The target is a sigma factor from an unclassified Paenibacillus, possibly a single domain of it. Sigma factors guide bacterial RNA polymerase to promoters.

Target sequence: MNEMDIKPWLIRMSQGDEEAFRAVYDLTRDQAYGLIYYLAPNKQEVPDIMSEVYIELIKSLDNYEQGQKFSSWFNGLIIRQVRNWKRKSWLAKESYAGKGEGSIFRTASFGVGRSSIPPE

The site is a largely helical surface mixing hydrophobic and charged side chains. The binder is a nanobody, numbered sequentially along its chain rather than by an antibody scheme.

Starting nanobody: QVQLVESGGGSVQAGGSLRLSCAASGRLFFLYNVAWFRQAPGKERENVAVIGNLDGDTYYAESVKGRFTISRDNAKNTVYLQMNSLKPEDTAVYYCAAVQSGRLGLTSPSDYDYWGQGTQVTVSS

A model of the two together, with the target as the first chain:
């Protein structure tokens, strides 16, 4: 991604601007997807990990310092989120308890988790 | 940090259509997964549909697939449920719910943090 293209959007996004968030997402989603796909043990979970990354981006943006390249800082955030996801998925696999009823049903191998997962 | 208000409920004949709206107030609503639930008298609250945050992936209960469509307009902080080909068994109070979570397709009421007050939908034979 081009660091000059993203910085005006980052400023507006930090102020809660949804249009700015959409622009940042459009500029970064291929980078995020590629890295998450490479790192994720279960490729079916990539969309969930993408969602978690952008939630955390919003929560953590105040920690981004202007002297850093955003792409490098964001890669670090992605790597940390994938590690957290692996930890949660391990615990979910061991402590599965169905929450949903009716005709909507998620398989035990995807999207259902209730507890924190320790690191590898 | 999010308040949700449903509207658009009412009475219709079987085969008719209704469009429900869930208007949200609060910061960063575009990061929330939003679901419609319904509760018929004497029954547990059940999921109807879910719409995800980023790209708006959708999930539907089997009983409503092909008849109901969930959508969102983040500029208006609003989520919609278009209900077509309504049946008497669709009669219920419909609730909008939201959660800020990376997990998509959450279908249990306990997964959701914020709830509206509900809107009544009544479908007569």
């Amino acid at each position: 991604m081009n660091e000059m293209d993203i910085k005006p959007w980052l400023i507006r996004m930090s102020q809660g601007d949804e249009e700015a968030f959409r622009a940042v997402y459009d500029l970064t989603r291929d980078q995020a997807y590629g890295l998450i796909y490479y790192l994720a043990p279960n490729k079916q979970e990539v969309p969930d990990i993408m969602s978690e990354v952008y939630i955390e981006l919003i929560k953590s943006l105040d920690n981004y310092e202007q002297g850093q390249k955003f792409s490098s800082w964001f890669n670090g955030l992605i790597i940390r989120q994938v590690r957290n996801w692996k930890r949660k998925s391990w615990l979910a696999k061991e402590s599965y308890a169905g929450k949903g009823e009716g005709s909507i049903f998620r398989t035990a191998s995807f999207g259902v988790g209730r507890s924190s997962i320790p690191p590898e | 940090q999010v308040q949700l208000v449903e509207s658009g409920g009412g009475s219709v004949q079987a085969g008719g259509s209704l469009r429900l709206s869930c208007a949200a107030s609060g910061r960063l609503f575009f990061l929330y997964n939003v679901a419609w639930f319904r509760q018929a008298p004497g029954k547990e609250r059940e999921n109807v549909a879910v719409i995800g945050n980023l790209d708006g992936d959708t999930y539907y209960a089997e009983s409503v697939k092909g008849r109901f469509t969930i959508s969102r307009d983040n500029a208006k902080n609003t989520v919609y449920l278009q209900m077509n080909s309504l049946k008497p068994e669709d009669t219920a109070v419909y609730y909008c719910a939201a959660v800020q979570s990376g997990r998509l397709g959450l279908t249990s009421p306990s997964d959701y943090d914020y709830w509206g007050q509900g809107t009544q939908v009544t479908v007569s034979s």

All structures and binding effects here, however plausible, are computed rather than measured. Each variant is made from, and compared with, the running best, initially the starting nanobody.

Do F30D and S108D weaken or strengthen binding?

Prediction: They weaken it greatly. The binder's CDR1 Phe30 rests against target Glu18 and Phe21, while its CDR3 Ser108 makes no lasting contact. The variant has no reliable pose. Aspartate at 30 plausibly sacrifices aromatic packing and repels Glu18.

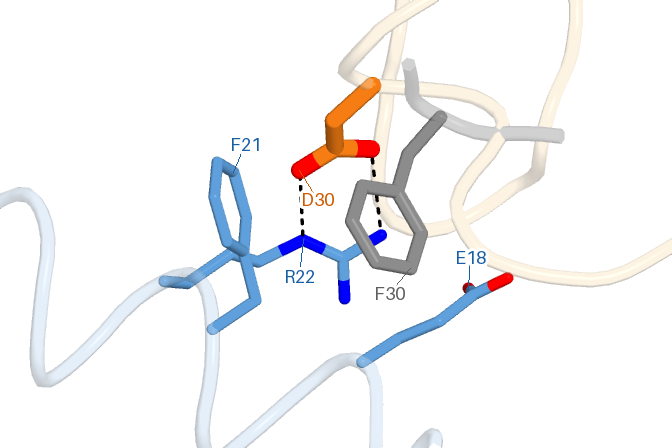
F30D near target Glu18, Phe21 and Arg22, with the old side chain gray, the new one orange and target residues blue. Here and below, any dashes link polar atoms that lie close in one sampled model; the text follows the consensus of the predictions, so the two can differ.

What's the verdict on D55V with Q100Y?

Prediction: Unfavourable, with weaker binding. The binder's CDR2 Asp55 touches and hydrogen-bonds to target Tyr25, and its CDR3 Gln100 lies against target Ile55. The new placement is uncertain, but valine has no polar side chain to offer Tyr25, and tyrosine may be too bulky.

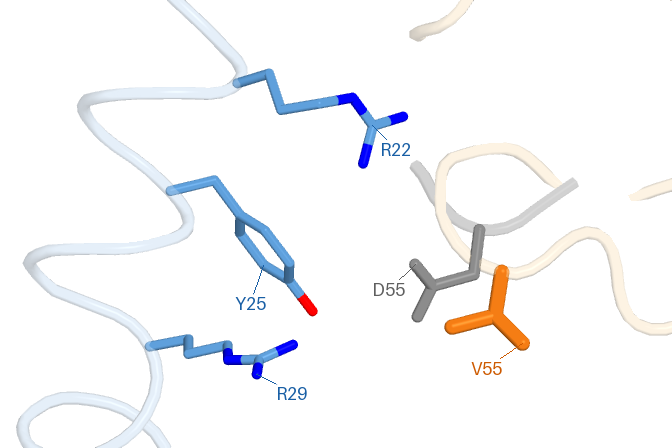
D55V near target Arg22, Tyr25 and Arg29.

Are L31R and G102Y bad news for binding?

Prediction: Yes, binding suffers badly. The binder's CDR1 Leu31 nestles against target Phe21 and Ile58, and its CDR3 Gly102 backbone hydrogen-bonds to target Glu52. No convincing complex emerges. Arginine may bury a charge among hydrophobic groups, while tyrosine could crowd the backbone contact.

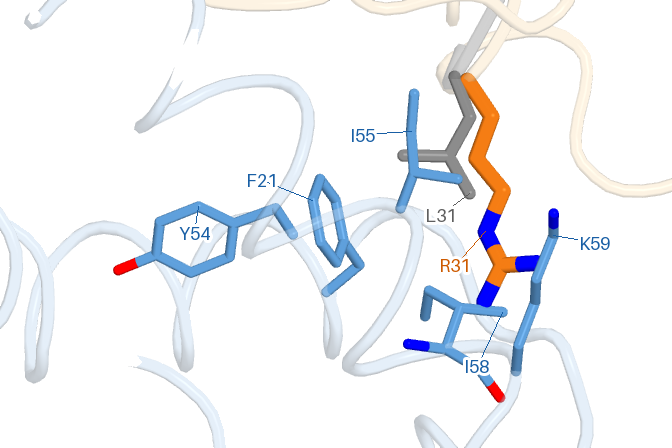
L31R, overlaid on the earlier pose, near target Phe21, Ile55 and Ile58.

Should L31D and L106P go into affinity maturation?

Prediction: No; they seem to undermine binding severely. The binder's CDR3 Leu106 only grazes target Arg106, and the variant's pose is unresolved. Both charges at binder position 31 now accompany large losses, suggesting that it needs a hydrophobic residue, though proline could also distort CDR3.

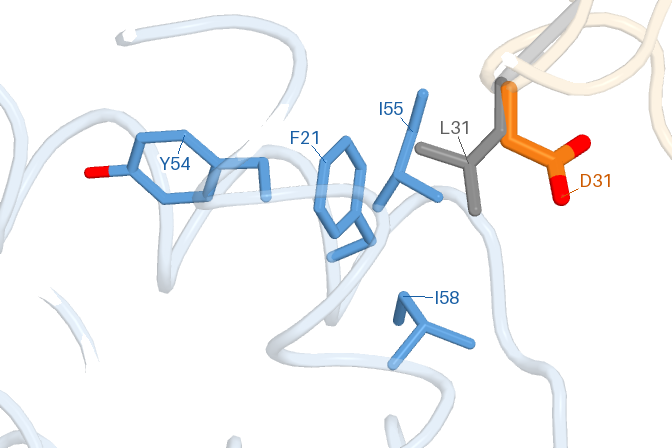
L31D, overlaid on the earlier pose, near target Phe21, Tyr54 and Ile58.

Do R27K and L28D strengthen or weaken binding?

Prediction: They weaken it sharply. In the binder's CDR1, Arg27 brushes target residues 14 to 16, and Leu28 leans on target Gly16 and Ile58. No dependable pose results. Lysine preserves the charge, so an aspartate beside hydrophobic Ile58 is the likelier cause.

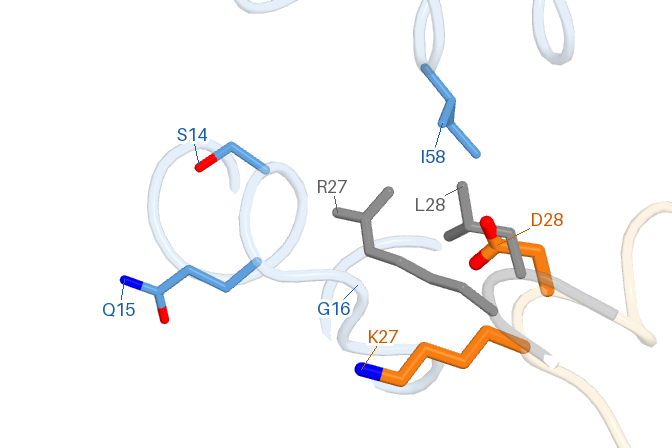
R27K and L28D near target Gln15, Gly16 and Ile58.

What's the verdict on F30L with D111V?

Prediction: Neutral, with binding about unchanged. In a shifted pose, the binder's Leu30 retains target Phe21 and exchanges Glu18 for Arg22. Its CDR3 position 111 has no steady contact either way. A nonaromatic hydrophobic residue apparently suffices at 30. The running best stays.

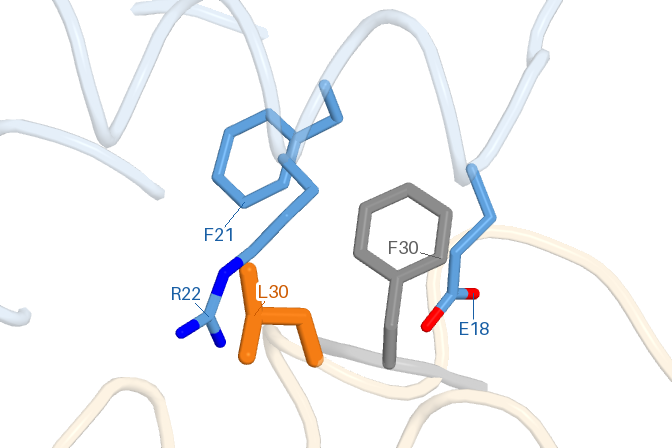
F30L near target Glu18, Phe21 and Arg22.

Are F30Y and Q100L bad news for binding?

Prediction: No, good news: binding rises. The binder's Tyr30 still covers target Glu18 and Phe21, and its Leu100 meets target Ile55, plausibly a better hydrophobic match than glutamine. The pose shifts, giving binder Asp57 a salt bridge to target Arg106 and binder Asp55 a backbone hydrogen bond to target Thr107. Neither change can be credited alone, and both enter the running best.

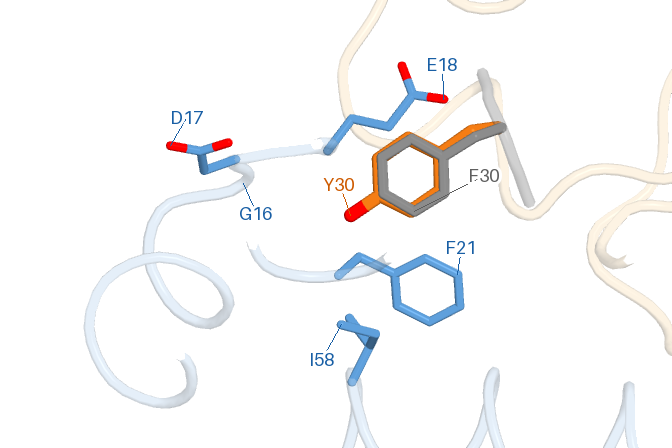
F30Y near target Glu18, Phe21 and Ile58.

Should L100R and G102S go into affinity maturation?

Prediction: No; they appear very damaging. The binder's Leu100 contact with target Ile55 and Gly102 bond to target Glu52 give way to an uncertain pose. Arginine is a poor partner for isoleucine, and even serine may be too much where glycine fits.

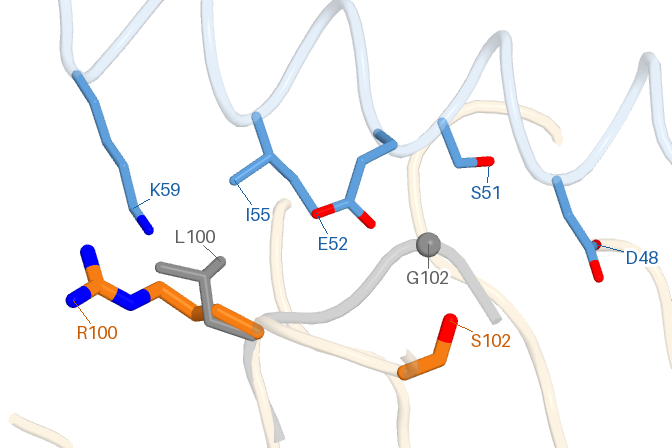
L100R and G102S, overlaid on the earlier pose, near target Glu52 and Ile55.

Do L100G and S101Y weaken or strengthen binding?

Prediction: They weaken it considerably, leaving no credible pose. Glycine removes the binder side chain covering target Ile55. The binder's Ser101 only skims target Glu52 and Ile55, and a tyrosine there may lack room.

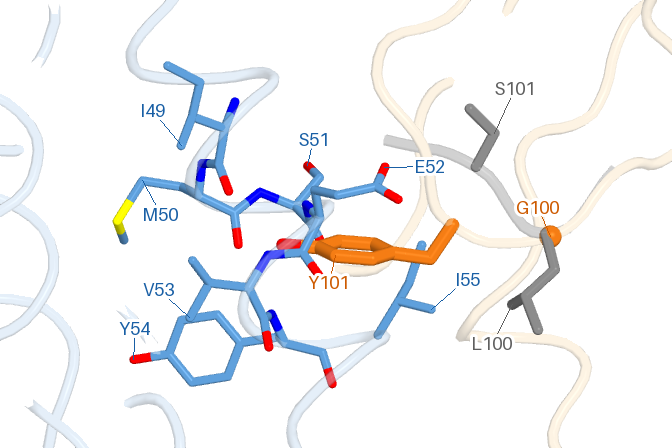
L100G and S101Y, overlaid on the earlier pose, near target Glu52 and Ile55.

What's the verdict on L100I with L106P?

Prediction: Unfavourable, with much weaker binding. The binder's Ile100 still touches target Ile55, and its position 106 has no steady contact before or after. Yet the pose moves, and binder Asp55 and Asp57 lose contacts at target Arg106 and Thr107. Proline or the branched isoleucine may reshape CDR3; the local contacts don't explain the loss.

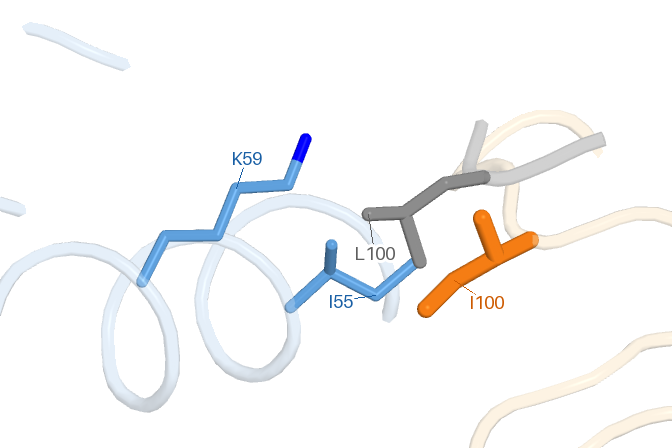
L100I near target Ile55 and Lys59.

Are L28G and N53I bad news for binding?

Prediction: No, binding improves. The binder's CDR2 Ile53 trades asparagine's hydrogen bond to target Ser51 for packing against Ser51 and Ile55, plausibly extending the hydrophobic interface. Its Gly28 gives up target Ile58, suggesting that the earlier R27K and L28D loss involved more than a missing leucine. Both changes join the running best, their separate contributions unknown.

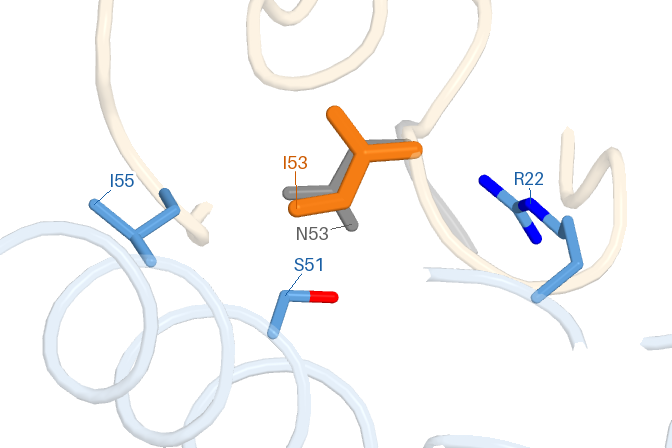
N53I near target Ser51 and Ile55.

Should Y59Q and R103N go into affinity maturation?

Prediction: No; binding seems to fall steeply. The binder's CDR2 Tyr59 lies along target Gly102, Ser103 and Ile104, hydrogen-bonding to the Gly102 backbone. Its CDR3 Arg103 rests on target Trp85. The variant finds no clear pose, perhaps because both replacements offer less packing surface.

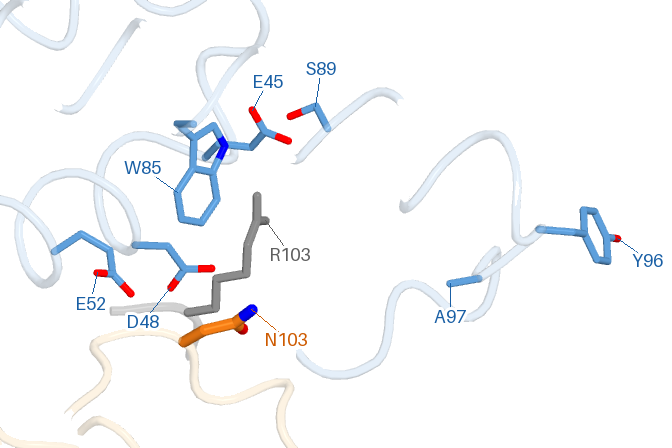
R103N near target Asp48, Glu52 and Trp85.

Do L100N and R103S strengthen or weaken binding?

Prediction: They weaken it substantially. No trustworthy pose remains. These small polar binder residues probably cover target Ile55 and Trp85 poorly compared with leucine and the long arginine.

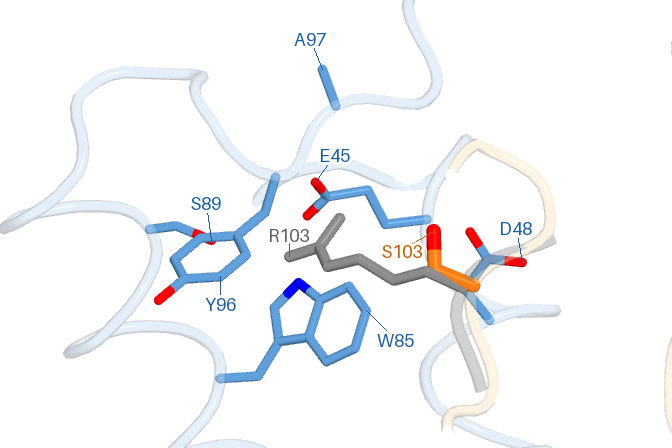
R103S, overlaid on the earlier pose, near target Glu45, Asp48 and Trp85.

What's the verdict on D57K with R103W?

Prediction: Strongly unfavourable for binding. The binder's CDR2 Asp57 pairs with target Arg106 and hydrogen-bonds to target Thr107, so lysine would turn attraction into repulsion. With the pose undetermined, it is unclear whether tryptophan could replace arginine against target Trp85.

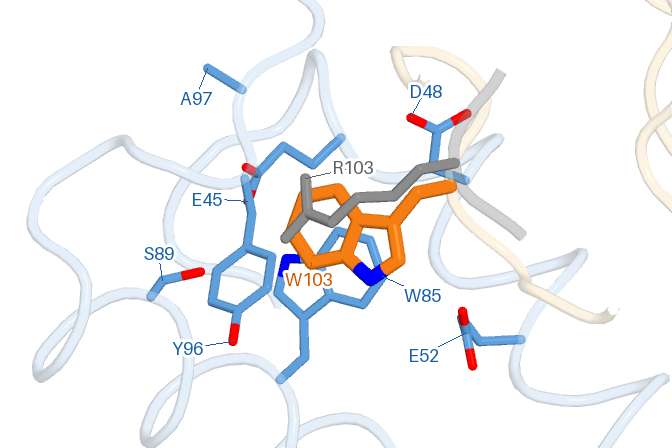
R103W, overlaid on the earlier pose, near target Glu45, Asp48 and Trp85.

Are Y59F and L104F bad news for binding?

Prediction: Yes, binding drops heavily. Lacking the hydroxyl, binder Phe59 loses the bond to target Gly102 and keeps only target Ile104. In CDR3, binder Phe104 retains target Ile104 and adds Arg106, but loses leucine's backbone hydrogen bond to target Asp48. The pose shifts and binder Leu54 leaves target Phe21, so the damage appears to spread.

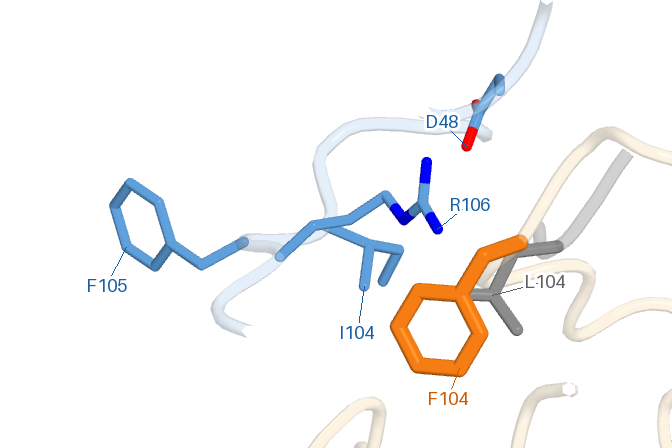
L104F near target Asp48, Ile104 and Arg106.

Should D57N and Y59N go into affinity maturation?

Prediction: No; they seem to reduce binding. In an altered pose, the binder's Asn57 loses target Arg106 and Thr107 and merely grazes Pro47, while its Asn59 makes no lasting contact. The lost charge and ring probably loosen the hold on the target's strand and adjoining loops.

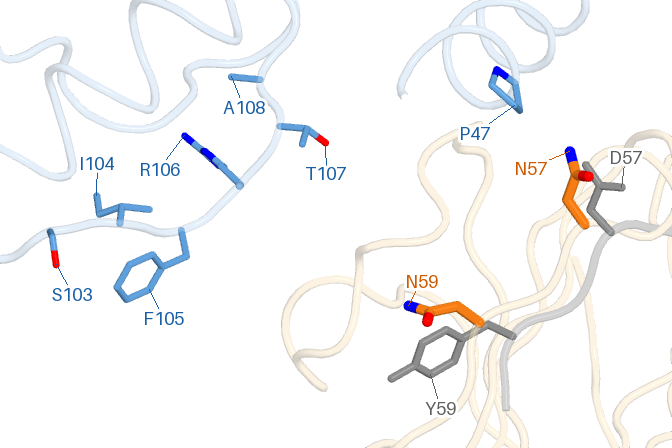
D57N and Y59N near target Ile104, Arg106 and Thr107.

Do Y59N and L104V weaken or strengthen binding?

Prediction: They weaken it greatly, and no reliable pose is found. The binder again lacks its Tyr59 ring. Valine, shorter than its Leu104, may also reach target Ile104 poorly or disturb the backbone bond to target Asp48.

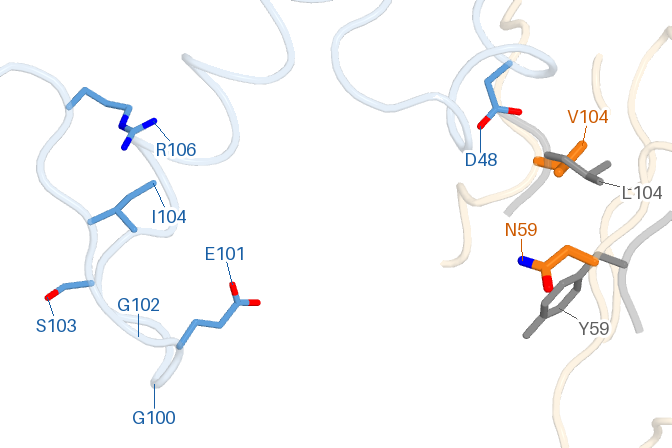
Y59N and L104V near target Asp48, Gly102 and Ile104.

What's the verdict on L54Q with R103P?

Prediction: Unfavourable, with far weaker binding. The binder's CDR2 Leu54 sits among target Phe21, Tyr25, Met50, Ser51 and Tyr54, with a backbone hydrogen bond to Arg22. The variant cannot be placed confidently. Glutamine likely suits this hydrophobic pocket poorly, while proline removes the arginine against target Trp85 and may kink CDR3.

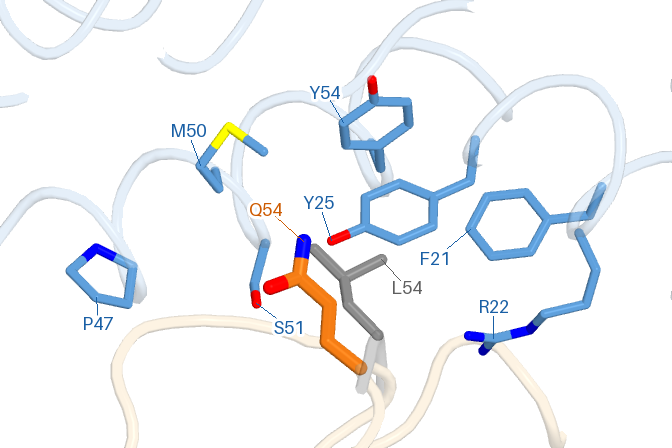
L54Q, overlaid on the earlier pose, near target Phe21, Tyr25, Met50 and Tyr54.

The best design overall carries L28G, F30Y, N53I and Q100L. It is predicted to bind far better than the start, with moderate confidence in the modelled interface.

Final nanobody: QVQLVESGGGSVQAGGSLRLSCAASGRGFYLYNVAWFRQAPGKERENVAVIGILDGDTYYAESVKGRFTISRDNAKNTVYLQMNSLKPEDTAVYYCAAVLSGRLGLTSPSDYDYWGQGTQVTVSS

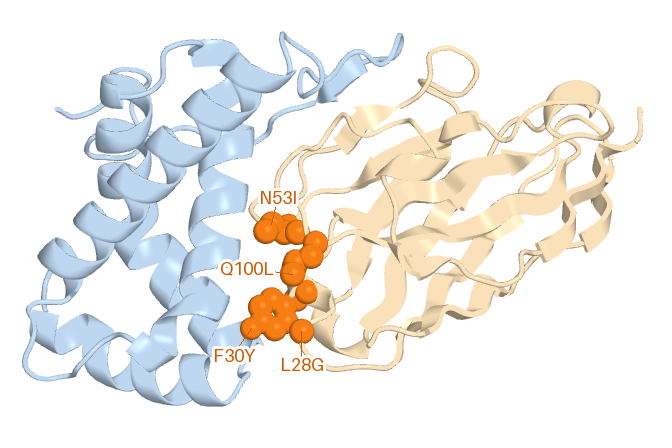
The final complex, with the target pale blue, the binder pale orange and side chains that differ from the start as orange spheres.

What does this target want? With the caution that every change comes paired, the predictions favor hydrophobic cover on its helices. That means binder Leu54 in the pocket around target Phe21 and Tyr25, Leu31 against target Phe21 and Ile58, and Ile53 and Leu100 against target Ile55. Binder position 30 accepts tyrosine, phenylalanine or leucine, and 28 needs no side chain.

Around that core, they favor specific partners: binder Asp55 for target Tyr25, Asp57 for target Arg106, and Tyr59, hydroxyl included, along target residues 102 to 104. In CDR3, they favor keeping Arg103 on target Trp85, with Gly102 and Leu104 presenting their backbones to target Glu52 and Asp48. They disfavor charged or polar replacements in the hydrophobic core, loss of the negative charge at binder position 57, and proline or added aromatic bulk in CDR3.